User: The target is an anti-sigma factor antagonist from Chloroflexota.

Target sequence: MQITQHAVDEQTMVIALDGILNATTADQLKQTFHQVAEAGTRTVVLDMSKVHFIDSAGLAALIAGSKMLGGGNQCLQIAGLQPQAQMLFKLTMFDKVFGVHADVASALKACRR

Starting minibinder sequence: SNEELLKVRALVLYAMEYRREKGVSIEEVKEDLKEIIDFMEENGLIEDKEEVLEVAFEVLDEVEKEQ

All structures and binding outcomes here come from computed predictions, not measurements.

In the binder, K7 on helix 1 sits near the target's like-charged K96, and E42 on helix 2 forms a salt bridge with the target's K67. Is it true that K7Y plus E42R would leave binding unaffected?

Model: No, predicted binding drops sharply, and the variant has no reliable placement on the target. Arginine may repel K67, or tyrosine may be too bulky, but the pair doesn't separate these possibilities.

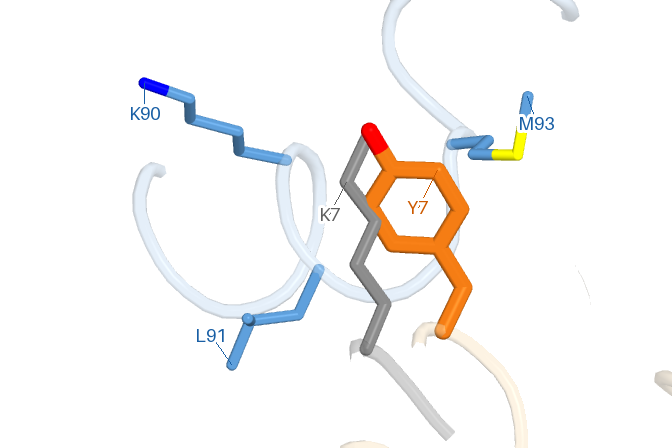
K7Y near the target's K90, L91 and M93, with the old side chain gray, the new one orange and target residues blue. Here and below, any dashes link polar atoms that lie close in one sampled model; the text goes by what most predictions agree on, which may be fewer bonds.

User: The binder's K22, on helix 1, grazes the target's F53. Would you keep the K22N variant or drop it?

Model: Either way; predicted binding hardly shifts, so the starting design remains the running best. Asparagine makes no lasting contact, suggesting that the lysine's touch matters little.

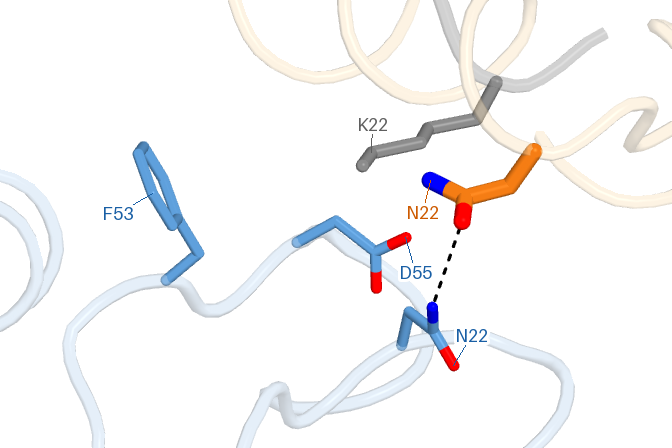
K22N near the target's N22, F53 and D55.

User: The binder's Y18 rests against the target's F53, and its F39 nestles among I63, F94, V97 and F98. Is binding preserved with Y18M and F39I together?

Model: No, it's greatly reduced in the prediction, with no dependable binding position. Both mutations remove aromatic rings from hydrophobic contacts, which the replacements probably fill less well. Either or both could be responsible.

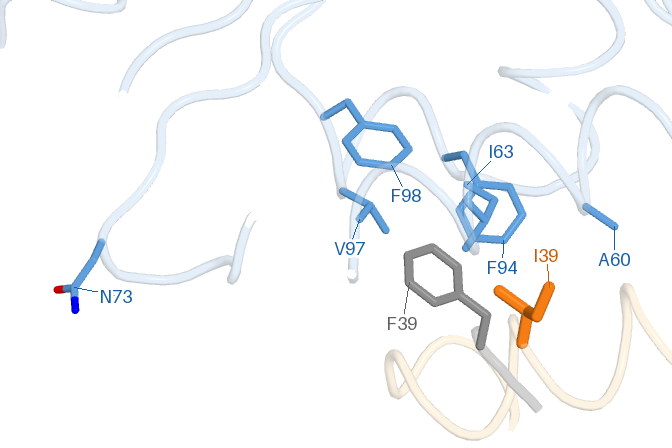
F39I with the target's A60, I63, N73, F94, V97 and F98.

User: The binder's loop residue E47 has no regular contact with the target. If the running best acquires E47D, which direction would binding move?

Model: Probably nowhere; the prediction stays flat and E47 stays. Aspartate keeps the charge and likewise makes no contact.

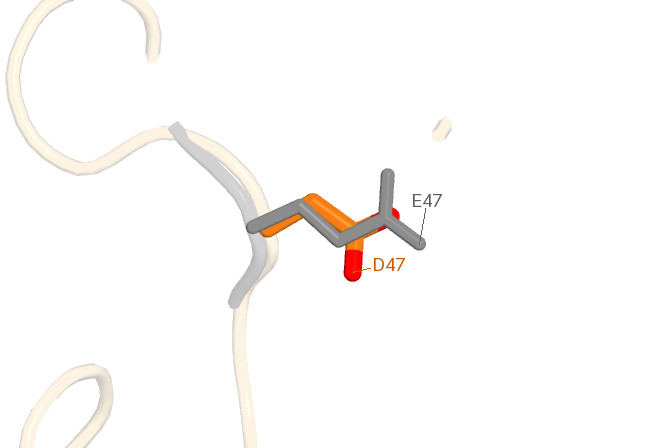
E47D, with no target residue close enough to draw.

User: Is it true that E42D alone, shortening the binder's salt-bridge partner for the target's K67, would leave binding unaffected?

Model: Yes, predicted binding is essentially unaffected, and E42 stays. Aspartate loses the bridge, so it appears dispensable, and its loss alone is unlikely to explain the K7Y/E42R result.

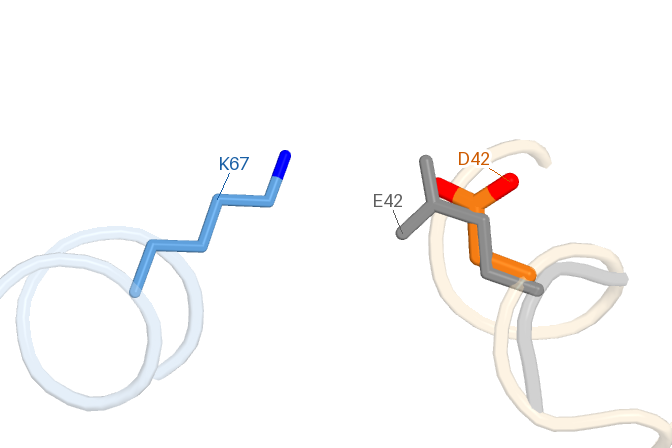
E42D beside the target's K67.

User: Neither E4 nor R19, on the binder's helix 1, holds a contact with the target. Would you keep or drop a variant with E4Q and R19A?

Model: Keep it; predicted binding improves, making this the running best. Q4 brushes the target's M93, A19 makes no contact, and the binder's K7 now leans on the target's L91. That added packing may help, but neither mutation can be credited alone.

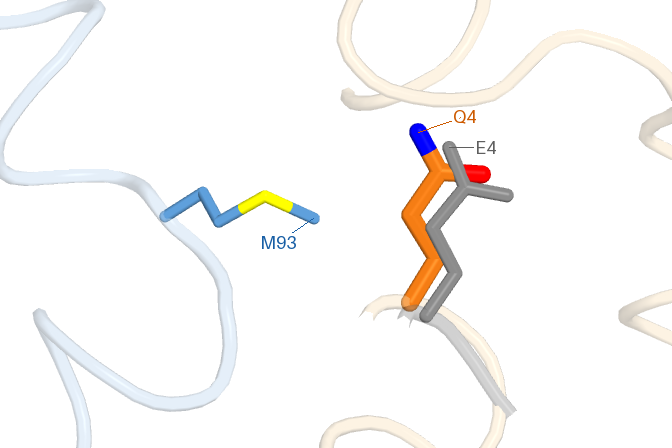
E4Q near the target's M93.

User: The binder's L11, on helix 1, presses against the target's T92. Is binding preserved in the L11V variant?

Model: No, predicted binding falls steeply, so L11 stays. Valine only skims the target's L91 and T92. The binder's K7 loses its packing with L91, and its Y14 loses M87 while gaining a hydrogen bond to the target's I54 backbone. Leucine's extra reach probably keeps this helix seated.

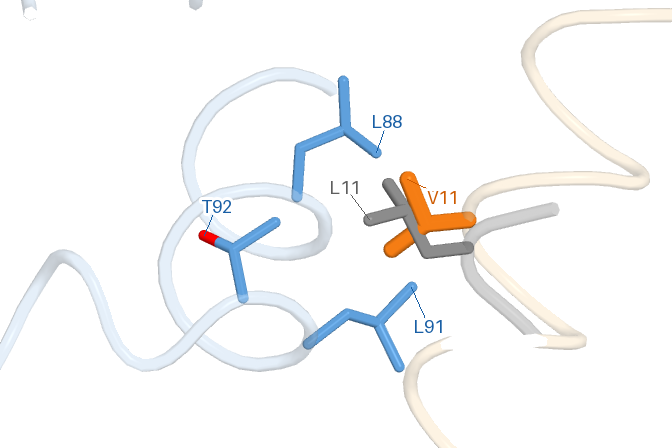
L11V with the target's L88, L91 and T92.

User: The binder's V12, next along, doesn't engage the target. If the running best acquires V12A, which way would binding move?

Model: Upward, the prediction says, and V12A is carried forward. Alanine makes no contact either, so the interface doesn't explain the gain. Its stronger preference for helices might contribute.

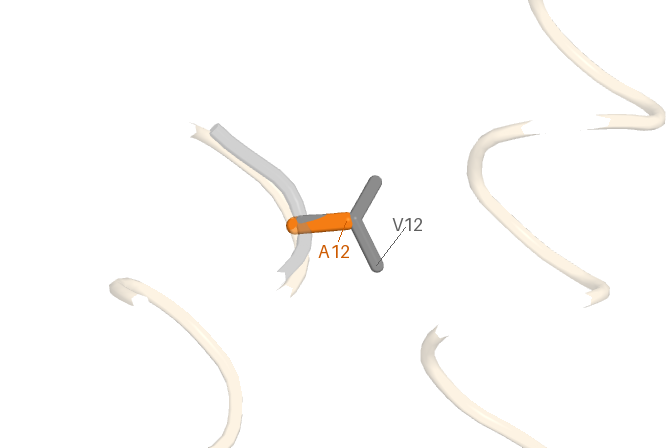
V12A, with no target residue near enough to show.

User: The binder's terminal Q67 makes no lasting target contact. Is it true that Q67N would leave binding unaffected?

Model: Yes, essentially unaffected in the prediction, so Q67 stays. The shorter amide also remains clear of the target.

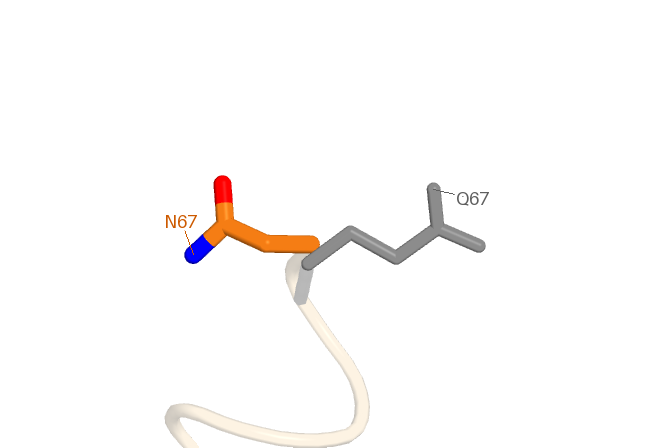
Q67N, with no target residue within drawing range.

User: L13, on the binder's helix 1, also lacks a regular target contact. Would you keep the L13R variant or drop it?

Model: Keep it; modelled binding improves, and L13R joins the running best. Arginine doesn't engage the target, but the binder's L11 now also packs against the target's L91. The benefit may be indirect, through how the helix sits.

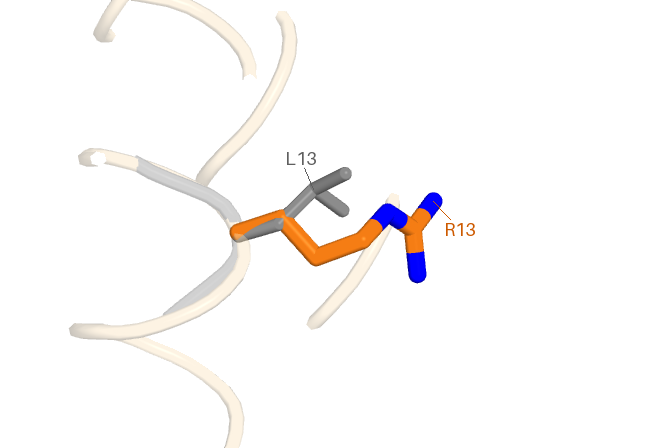
L13R, with no target residue close enough to appear.

User: The binder's E35, on helix 2, lies against the target's A60. Is binding preserved in the E35R variant?

Model: No, predicted binding is reduced, so E35 stays. Arginine only grazes the target's S56, and the binder shifts. Its K7 moves from near the target's K96 onto K90, its V8 meets L91, its A10 trades L91 for M87, and its L11 loses T92. The longer, oppositely charged side chain may fit poorly by A60, displacing helix 1 as well.

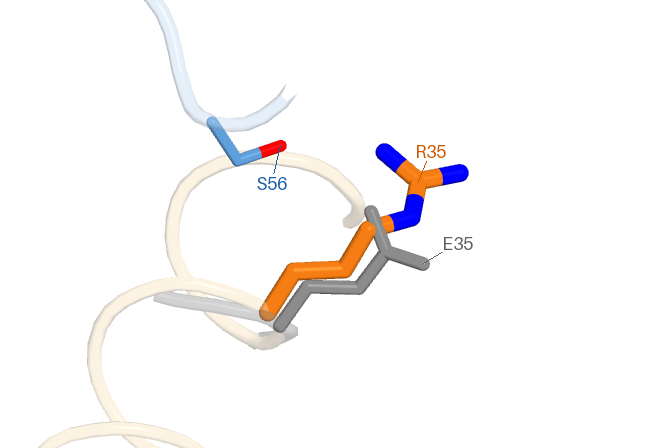
E35R near the target's S56, with the old binder laid onto the new pose.

User: E27, on the binder's helix 2, has no consistent target contact. Supposing the running best acquires E27S, where would binding go?

Model: Probably nowhere; the prediction is level and E27 stays. Serine makes no contact either, so this charge seems unimportant.

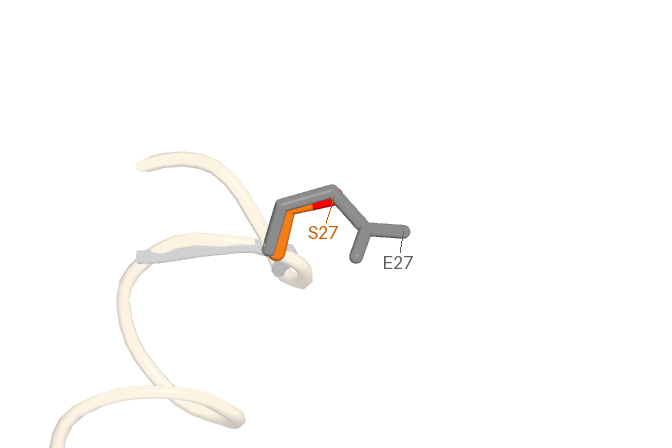
E27S, with no target residue nearby to draw.

User: The binder's Q67 still sits clear of the target. Is it true that Q67N would leave binding unaffected now that L13R is present?

Model: Yes, predicted binding again holds steady, and Q67 stays. Asparagine still finds no partner on the target.

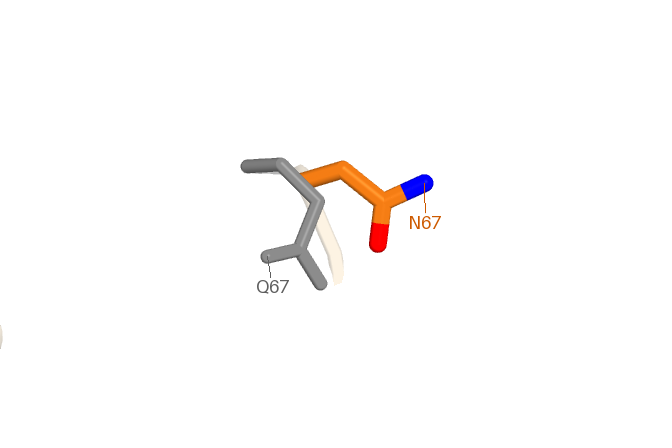
Q67N, with no target residue close enough to include.

User: The binder's K7 now rests on the target's L91, still near the like-charged K96. Would you keep the K7N variant or drop it?

Model: Either way; predicted binding barely changes, and K7 stays. Asparagine retains the L91 contact and removes the charge pairing, while the binder's L45 loses its packing with K96. Lysine seems inessential, and any repulsion from K96 looks minor.

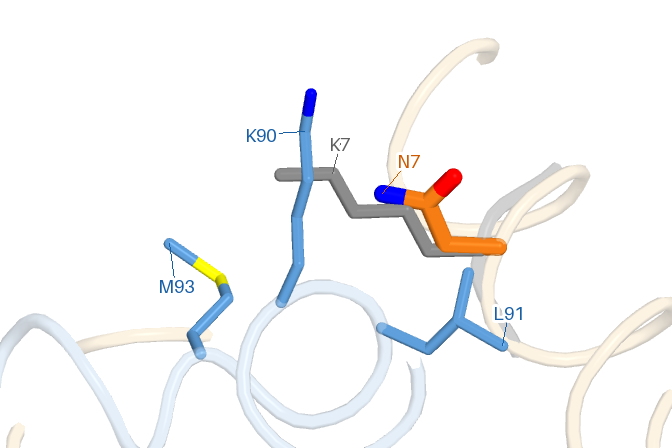
K7N with the target's K90, L91 and M93.

User: The binder's A15, on helix 1, just reaches the target's S56. Is binding preserved in the A15V variant?

Model: Preserved and improved, by prediction, so A15V enters the running best. Valine sits firmly against S56, although the binder's Y14 loses the target's F53 and its I36 loses T92. The two extra methyl groups probably fill a gap that alanine leaves.

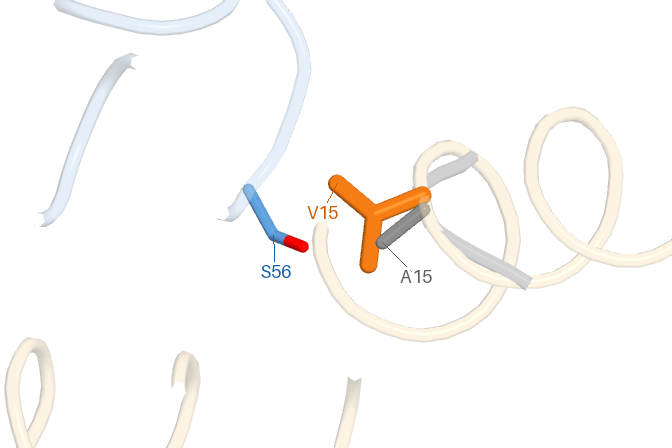
A15V beside the target's S56.

User: The binder's D32, on helix 2, lies against the target's S56 and A57, hydrogen bonding to S56 and the A57 backbone. If the running best acquires D32F, which direction would binding move?

Model: Far downward in the prediction, so D32 stays. Phenylalanine still touches both residues, and the binder's I36 regains the target's T92, but both hydrogen bonds vanish. Aspartate suits the exposed backbone amides at the start of a helix, as here, and a nonpolar ring probably leaves them unsatisfied.

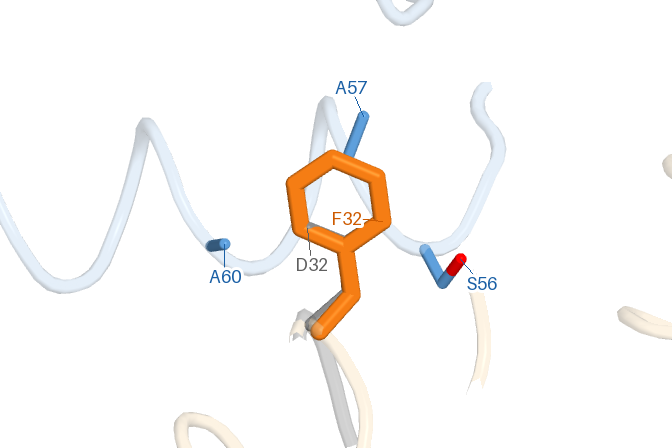
D32F with the target's S56, A57 and A60.

User: Which design is best overall, and what does this target want from a binder?

Model: The best carries E4Q, V12A, L13R, A15V and R19A. Its predicted binding is far better than the starting design's, and its interface is modelled with confidence.

Final sequence: SNEQLLKVRALARYVMEYAREKGVSIEEVKEDLKEIIDFMEENGLIEDKEEVLEVAFEVLDEVEKEQ

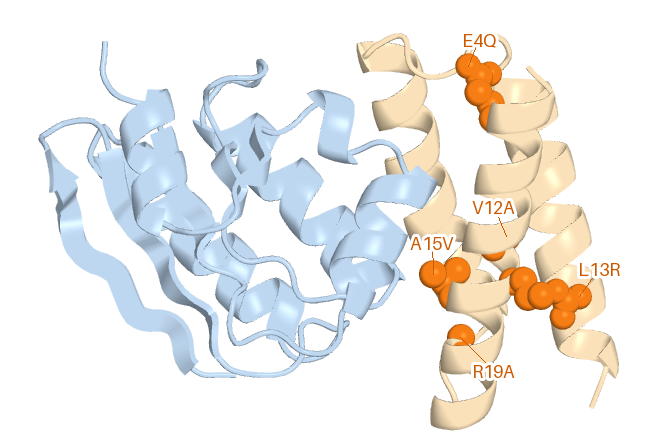
The final complex, with the target pale blue, the binder pale orange and side chains that differ from the start as orange spheres.

The predictions favor hydrophobic packing with a polar anchor. On the binder's helix 1, they favor leucine's reach at position 11, against the target's L91 and T92, and valine at 15, against S56. On helix 2, they favor aspartate at 32, hydrogen bonding with the target's S56 and A57. The binder's aromatic Y18, by the target's F53, and F39, among I63, F94, V97 and F98, seem worth retaining, though they are only changed together.

The binder's A10, Y14, I36, M40, N43 and L45 supply further packing, and Y14 hydrogen bonds to the target's Q84, but their side-chain preferences are untested. Away from the interface, the predictions favor A12 and R13, while the binder's E42 salt bridge appears optional. They disfavor shortening L11 to valine, replacing D32 with a nonpolar ring, placing arginine at 35, and the pairs Y18M/F39I and K7Y/E42R.